# Minibinder design review: agglutinin cell wall attachment protein

The target was the agglutinin cell wall attachment protein from Nocardioidaceae.

Target sequence: MTVPPVVRQEQLIDEIALHLADEVEGDWSTLVFNHRNLSMFFTGRIDVHRPDGSFAYARPPETILALTDELRRVMYEPGRGAWFSARWTIASGEGEGEKNTTKVVFNYDDEPVWRWPAHPGLYALDLETFPRDEDRIPAWLRQKVNGARRTL

Starting binder sequence: MSDKEKLLESIREAIAKLKEKFPDGDVSDEERNLKRIEKWVKAAPGFSERKLKILSAFIKAFLEFLESN

Predicted structure:
């Protein structure tokens, strides 16, 4: 028996947070995971804020890739499309037995920032998988798709 | 050589150049992305001509970026 999509979404958000926390070595007060996904192309980094005020980076584990791919599919809504980036903020529970807290924000409309140039064709492929109504396609995204069509 | 085989060869070239130019591993996301694309191309029966063109253009642009930086 399958669960409703909104329930699966919450399960995935929580499971991703658990994997991120398990990956980080040493004590931390806050983790920030900035994830960008486009077709099968991604980038992401865990920002680690330690209780002593120091700062570090951690690499997201490979297990995250399958979970974030599924999360995009589960959250996809015909007409609206899928998000391009998401930010997890995880605060460590204080005291014995206190649970961590997780906040996630999803970006559907702003151009994500990549470390390496994302070829416009990747946006075209992503829109094939996750179509949107024309009035939900931002101008920057329309320019990417139109540019890919002209260069191919 | 088929268009699919040419694409696979160019992906392997991109992975090799990435490792050569950045041996410290600071580009692990990029390497994982290229390996995921390679796996997808190998596993998928019958890629459309359009998908092959898009992926080939992406890999070409990526290779050019590596050579200029």
């Amino acid at each position: 028996m399958t669960v409703p999509p909104v329930v699966r979404q919450e399960q995935l958000i929580d499971e991703i947070a658990l994997h991120l926390a398990d990956e980080v070595e040493g004590d931390w007060s806050t983790l920030v995971f900035n994830h960008r996904n486009l077709s099968m192309f991604f980038t992401g980094r865990i920002d680690v804020h330690r209780p002593d005020g120091s700062f570090a980076y951690a690499r997201p584990p490979e297990t995250i890739l399958a979970l974030t791919d599924e999360l995009r599919r589960v959250m996809y809504e015909p007409g609206r499309g899928a998000w391009f980036s998401a930010r997890w903020t995880i605060a460590s529970g204080e005291g014995e037995g206190e649970k961590n807290t997780t906040k996630v924000v999803f970006n559907y409309d702003d151009e994500p920032v990549w470390r390496w140039p994302a070829h416009p064709g990747l946006y075209a492929l992503d829109l094939e998988t996750f179509p949107r109504d024309e009035d939900r396609i931002p101008a920057w995204l329309r320019q990417k798709v139109n540019g890919a069509r002209r260069t191919l | 050589m088929s268009d699919k085989e040419k694409l696979l060869e160019s992906i392997r070239e991109a992975i090799a150049k990435l490792k050569e130019k950045f041996p410290d591993g600071d580009v692990s996301d990029e390497e994982r992305n290229l390996k995921r694309i390679e796996k997808w191309v190998k596993a998928a029966p019958g890629f459309s001509e359009r998908k092959l063109k898009i992926l080939s253009a992406f890999i070409k642009a990526f290779l050019e970026f590596l050579e200029s930086n």

No binding was measured; every structure and outcome described here is a computed prediction.

## 1. D29->Q and F58->L

Binder D29, in helix 2, touched target T43 and hydrogen-bonded to the G44 backbone; binder F58, in helix 3, lay against target F41, H119 and L122. With both mutations, predicted binding came out about equal to that of the starting design, which remained the current lead. Q29 kept the hydrogen bond and traded target T43 for F42 and P60, while L58 lost target F41. Gains and losses may have cancelled.

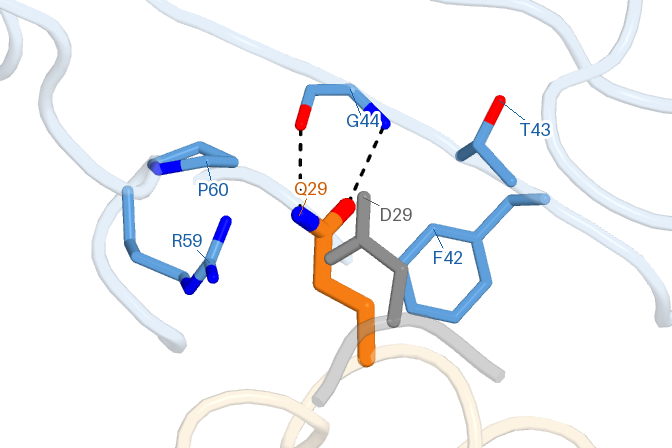
D29->Q beside target F42, T43, G44, R59 and P60, with the old side chain gray, the new one orange and target residues blue. Here and below, any dashes link polar atoms that lie close in one sampled model; the text counts only contacts that most of the models share.

## 2. D26->E and F62->I

Binder loop residue D26 made a salt bridge and a backbone hydrogen bond with target R115, and F62 in helix 3 rested on target W116. Relative to the current lead, the mutations made the modelled interaction neither stronger nor weaker. E26 had no lasting target contact, while I62 still reached W116. The links to R115 therefore seemed dispensable here.

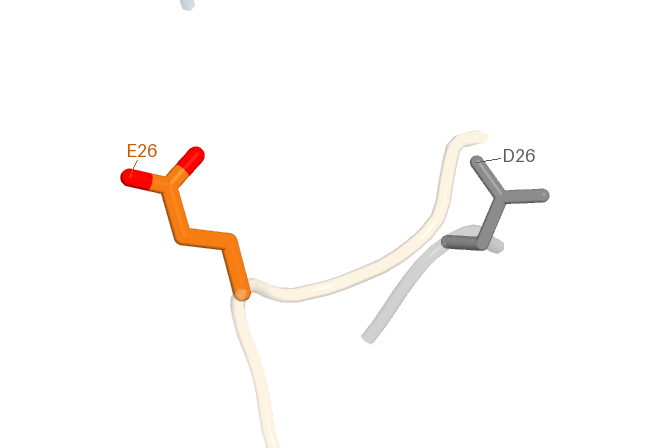
D26->E, with the old binder overlaid on the new pose and no target residue near enough to draw.

## 3. F22->Q and W40->Y

Binder loop residue F22 touched target W116, and W40 in helix 2 touched target M40. Swapping in Q and Y left an equally good predicted binder. Q22 made no consistent contact, whereas Y40 stayed against M40. Neither original side chain appeared essential, perhaps because other binder residues also covered these two target side chains.

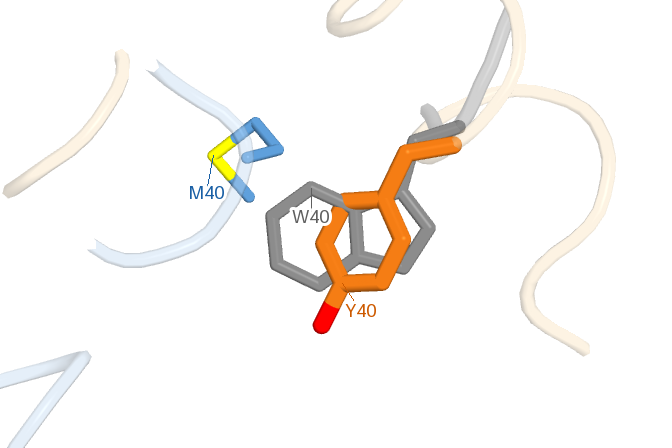
W40->Y beside target M40.

## 4. S28->I and F58->Y

Binder S28, in helix 2, grazed target R59, while F58 contacted target F41, H119 and L122. As I read the prediction, the pair was a non-event for binding. I28 settled against R59, and Y58 kept all three partners, suggesting room for the added hydroxyl. Elsewhere, binder K51 gained target L125, but binder R32 lost its salt bridge to target E62.

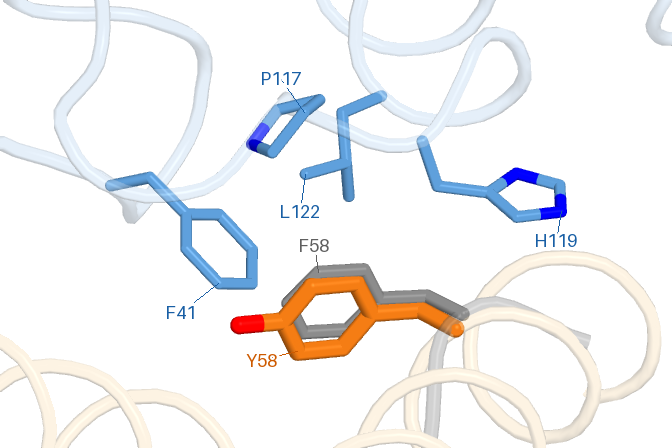
F58->Y among target F41, P117, H119 and L122.

## 5. F58->Y and F65->L

The same mutation at binder F58 came with one further along helix 3, where F65 had lain across target W116 and P117. Following these mutations, the complex was predicted to be about equally stable. Y58 again preserved the ring's contacts, and binder L65 kept W116 but lost P117. A smaller hydrophobic side chain apparently sufficed there.

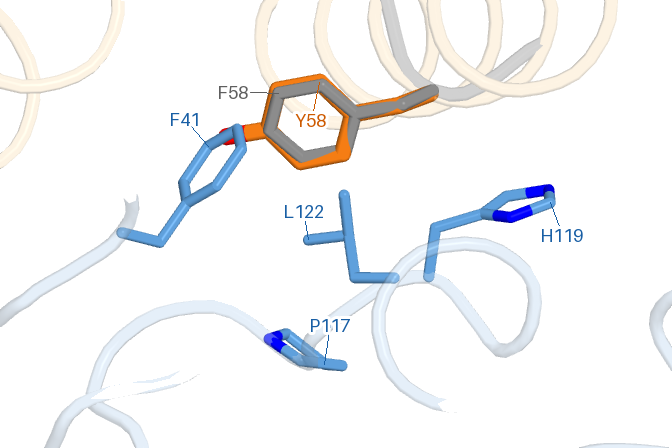
F58->Y with target F41, P117, H119 and L122 around it.

## 6. N33->S and A61->E

Binder N33, in helix 2, sat against target F41 and F42 and hydrogen-bonded to the F42 backbone. Binder A61, in helix 3, only brushed target H119. With these mutations, predicted binding came out far stronger, and the variant became the current lead.

S33 made the same contacts with a shorter side chain, and E61 reached H119. Binder L18, D29 and R36 gained contacts with target W116, G44 and the S39 backbone, respectively. Serine may have let helix 2 seat more snugly, although this variant did not separate the two mutations.

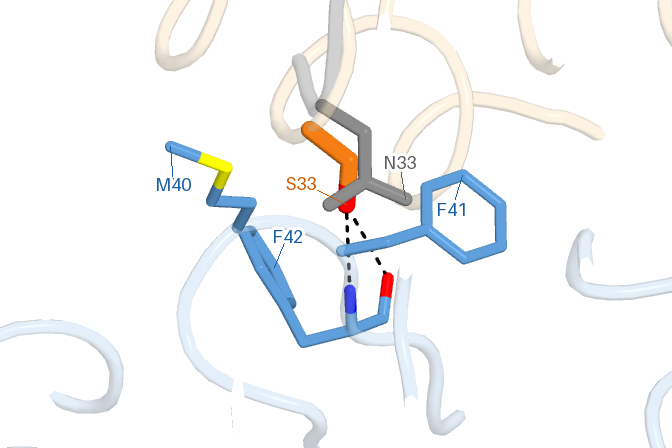
N33->S against target M40, F41 and F42.

## 7. R32->E and L55->M

Binder R32, in helix 2, touched target F42 and R59, hydrogen-bonded to the P60 backbone and formed a salt bridge with E62. Binder L55, in helix 3, touched target M40. Relative to the current lead, the pair made the predicted interaction weaker. E32 stayed against F42 but put a negative charge near E62. That repulsion and the lost bonds probably outweighed the contact M55 added with target L122.

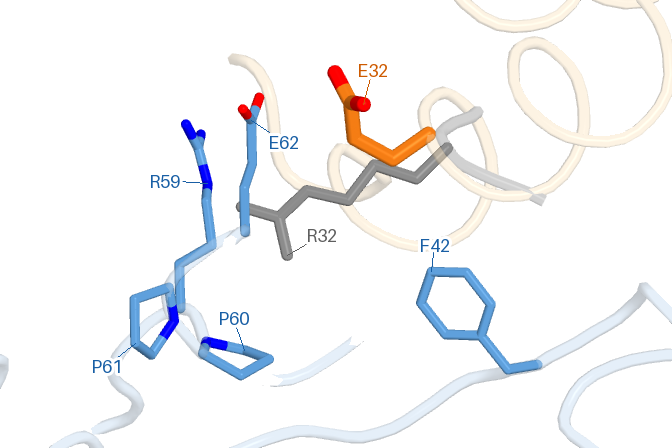
R32->E near target F42, R59, P60, P61 and E62.

## 8. W40->N and E61->S

Binder W40 lay against target M40, and binder E61 against target H119. Swapping in two smaller, polar residues left a weaker predicted binder. N40 still touched M40, but S61 hardly reached H119, and binder R36 lost its hydrogen bond to target S39. Reduced coverage at either mutated position could have been responsible.

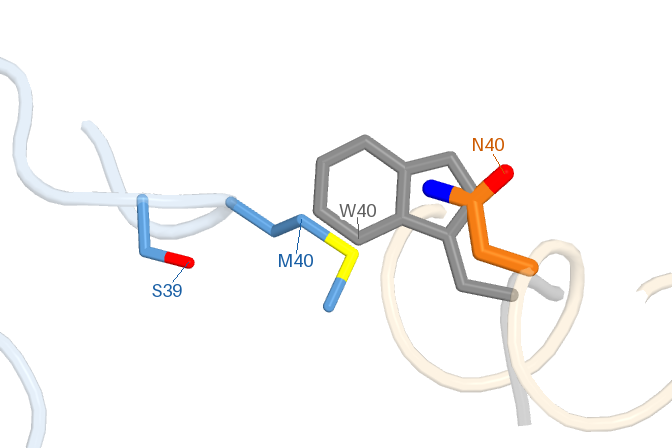
W40->N beside target S39 and M40.

## 9. L55->R and F65->G

In binder helix 3, L55 contacted target M40, and F65 covered target W116 and P117. By my reading, these mutations were a predicted loss for binding. R55 hydrogen-bonded to the target S39 backbone and touched L125, but G65 made almost no contact with W116. Glycine offers no side chain and tends to destabilize helices, and arginine's charge may also have suited its hydrophobic neighbors poorly.

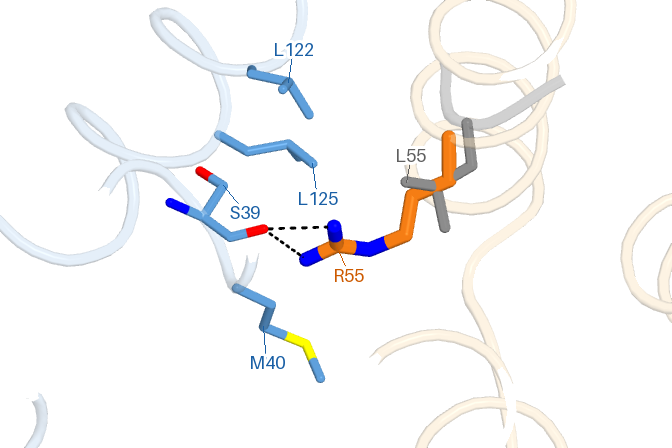
L55->R among target S39, M40, L122 and L125.

## 10. W40->N and F58->W

Binder W40 touched target M40, and F58 sat among target F41, H119 and L122. Following the two mutations, the modelled complex was less stable. N40 scarcely met M40, while W58 kept all three partners. Binder D26 exchanged its salt bridge to target R115 for contacts with R45. The bulky indole may have shifted the binder, though thinner coverage of M40 was another possible cause.

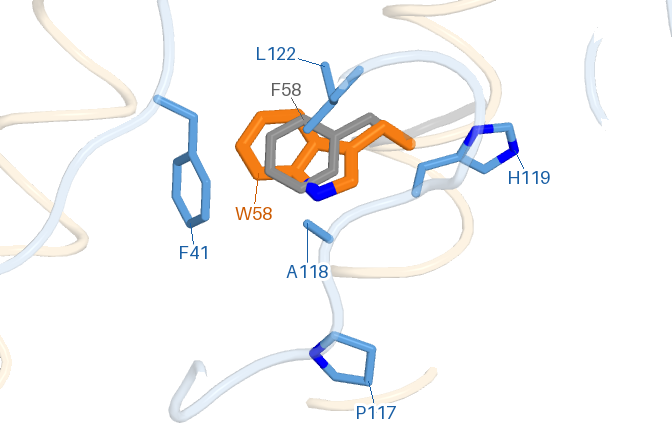
F58->W among target F41, P117, A118, H119 and L122.

## 11. L55->V and F58->H

Binder L55 rested on target M40, one helical turn from F58 and its target partners F41, H119 and L122. With both mutations, computed binding came out about equal to that of the current lead. V55 nearly lost M40, whereas H58 added target W116, A118 and a hydrogen bond to the H119 backbone. The polar ring may have compensated for the shorter valine.

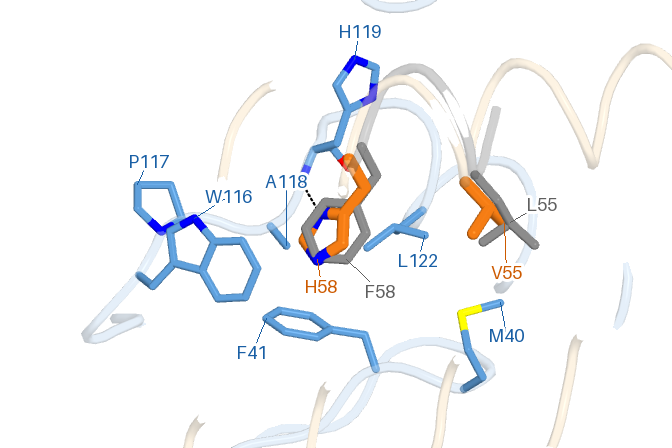
F58->H and L55->V near target M40, F41, W116, A118, H119 and L122.

## 12. L18->T and I37->T

Binder L18, in helix 1, touched target W116, and I37, in helix 2, touched target M40. Relative to the current lead, the threonines made the predicted interaction neither stronger nor weaker. T18 lost steady contact, while T37 kept M40 and added target F41. Position 18 seemed peripheral, and threonine's branched shape may have stood in for isoleucine at 37.

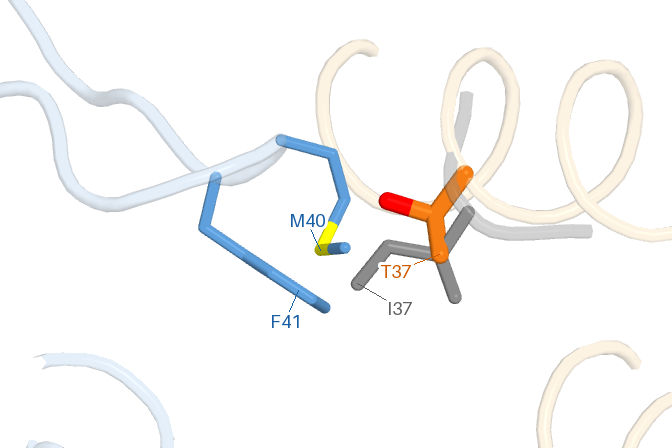
I37->T beside target M40 and F41.

## 13. S33->N and F65->L

Binder S33 contacted target F41 and F42, and F65 contacted target W116 and P117. Swapping in the original asparagine along with leucine left a weaker predicted binder. Both positions kept their partners, but binder L18 lost target W116, binder D26 its salt bridge to target R115, and binder D29 its packing against target G44. Since F65->L had been tolerated in variant 5, the longer side chain at 33 was the likelier cause.

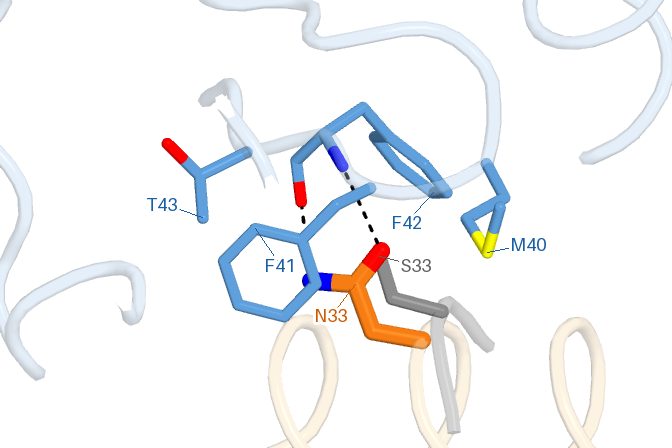
S33->N against target M40, F41, F42 and T43.

## 14. S28->D and S33->M

In the current lead, binder S28 hydrogen-bonded to target R59, and S33 to the target F42 backbone. I read the result as a large predicted loss for binding. D28 formed a salt bridge with R59, but M33 touched only target F41, and binder L18 and F22 both lost target W116. Methionine's side chain could not replace serine's hydrogen bond, and its bulk probably disturbed the seating of helix 2.

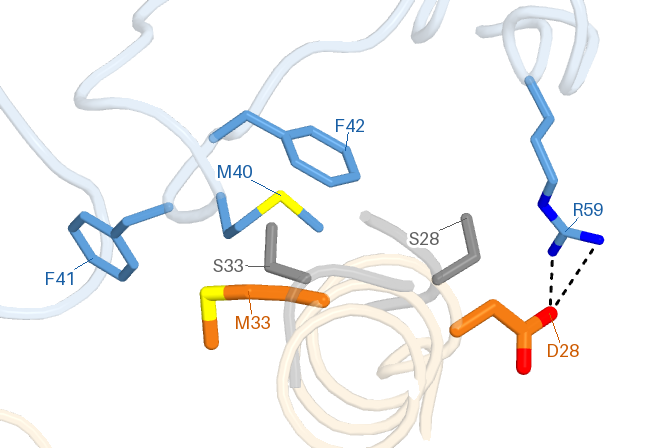
S33->M and S28->D near target M40, F41, F42 and R59.

## 15. S28->I and I54->V

Binder S28 hydrogen-bonded to target R59, while I54, in helix 3, touched target G121, L125 and L152. Following these mutations, the predicted complex was more stable, and this variant became the current lead.

I28 lay against target R59 and P60, and V54 kept the same three partners. Binder D29, E30 and R32 gained target F42, F41 and L65, respectively. Better packing along helix 2 was a plausible reason, but S28->I had brought no evident gain in variant 4, so the benefit may have depended on V54 or on the mutations already carried forward.

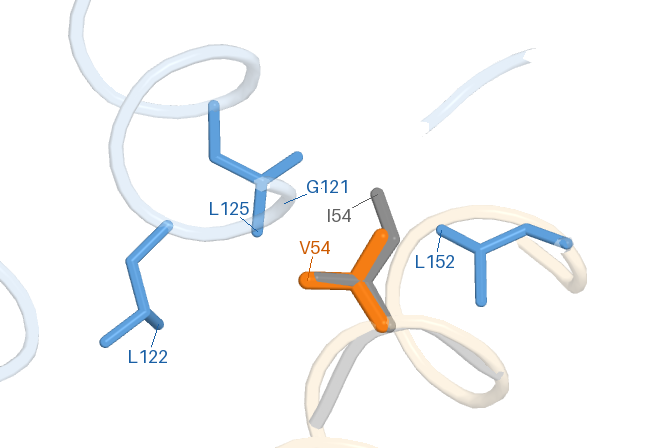
I54->V among target G121, L122, L125 and L152.

## 16. E30->D and L66->V

Binder E30, in helix 2, spanned target F41, T43 and W116, whereas L66, in helix 3, only skimmed W116. With both shortened, predicted binding came out far weaker than for the current lead. D30 hydrogen-bonded to W116 but lost F41 and T43, and binder D29 and R32 lost target F42. V66 did contact W116, so aspartate's shorter reach and lower helix propensity seemed the likelier explanation.

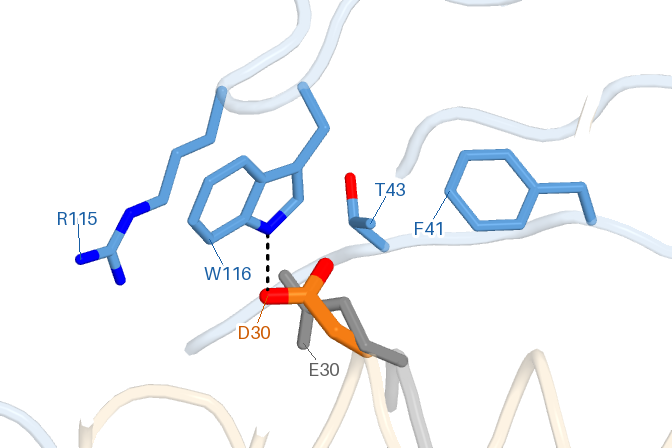
E30->D near target F41, T43, R115 and W116.

## 17. R36->E and L55->F

Binder R36, in helix 2, touched target F42, hydrogen-bonded to the S39 backbone and formed a salt bridge with D69. Binder L55 touched target M40. Relative to the current lead, the mutations weakened the modelled interaction. E36 contacted target F42 and L65 but made neither polar link. The charge reversal probably cost more than F55 gained by reaching target L122 and L125.

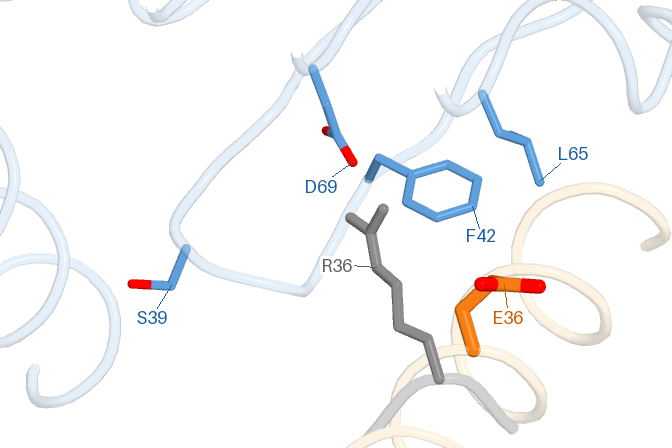
R36->E near target S39, F42, L65 and D69.

## 18. R32->L and F58->N

Binder R32 now lay along target F42, E62 and L65 and hydrogen-bonded to the P60 backbone; binder F58 still contacted target F41, H119 and L122. Swapping in L and N left a far weaker predicted binder. L32 retained only F42. N58 gained a hydrogen bond to the H119 backbone but lost F41. Losing F41 had been tolerated in variant 1, which pointed instead to the missing arginine, asparagine's small polar side chain, or both.

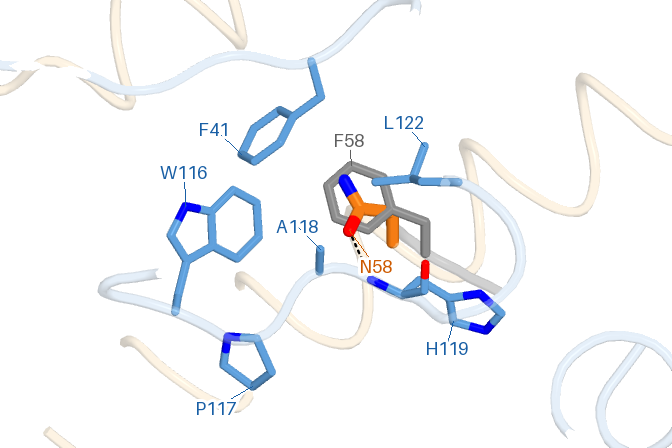
F58->N among target F41, W116, P117, A118, H119 and L122.

## 19. W40->N and V54->F

Binder W40 touched target M40, and V54 touched target G121, L125 and L152. As I saw it, this pair was a predicted gain for binding, and the variant became the current lead.

N40 stayed against M40, while F54 added target A124, A148 and T151 to valine's partners. Binder R50 and K53 also reached target L152, and binder L55 reached target L125. The ring probably filled a hydrophobic patch that valine only partly covered. Both earlier variants with W40->N had fared worse, making F54 the likelier contributor, although it was never tested alone.

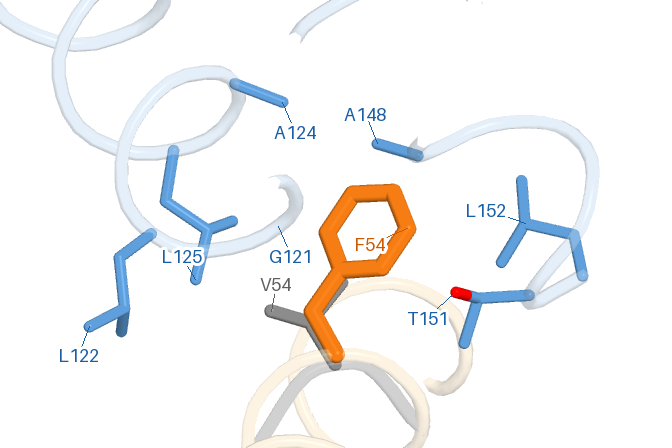
V54->F among target G121, L122, A124, L125, A148, T151 and L152.

## Final design and what the predictions favored

Variant 19 was the best overall, carrying S28->I, N33->S, W40->N, I54->F and A61->E relative to the start. It was predicted to bind far better than the starting design, with a confidently modelled interface.

Final binder sequence: MSDKEKLLESIREAIAKLKEKFPDGDVIDEERSLKRIEKNVKAAPGFSERKLKFLSAFIKEFLEFLESN

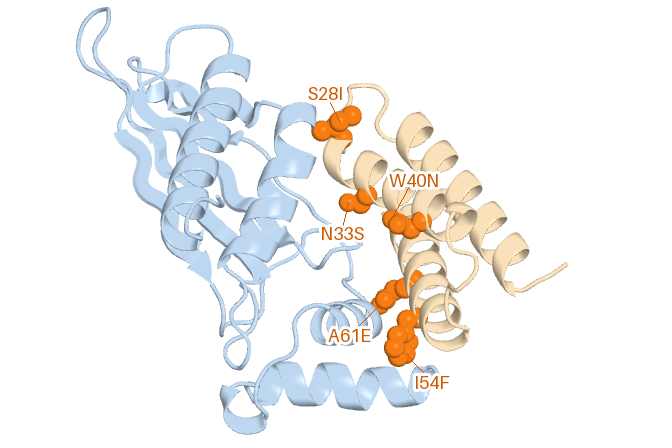
The final complex, with the target pale blue, the binder pale orange and side chains that differ from the start as orange spheres.

Because mutations came in pairs, the preferences at single positions were inferences. On binder helix 2, the predictions favored a close fit to target S39 through G44. That meant a small hydrogen-bonding serine at 33 and a glutamate at 30 long enough to span target T43 and W116. Arginines suited 32 and 36, where they bonded to the target backbone near acidic E62 and D69, and isoleucine at 28 fitted against target R59 and P60.

On binder helix 3, the predictions favored hydrophobic coverage: phenylalanine at 54 for the patch around target L125 and L152, a medium-sized ring or leucine at 58 against target H119 and L122, and hydrophobic side chains at 62 and 65 around target W116. Glutamate at 61 accompanied the largest predicted gain and ended up against target P117. Binder positions 18, 22, 26 and 37 tolerated the changes tried, and 40 did not require tryptophan.

The predictions argued against variants with larger residues at binder position 33, aspartate at 30, loss of either helix 2 arginine contact, tryptophan or asparagine at 58, or arginine at 55 combined with glycine at 65.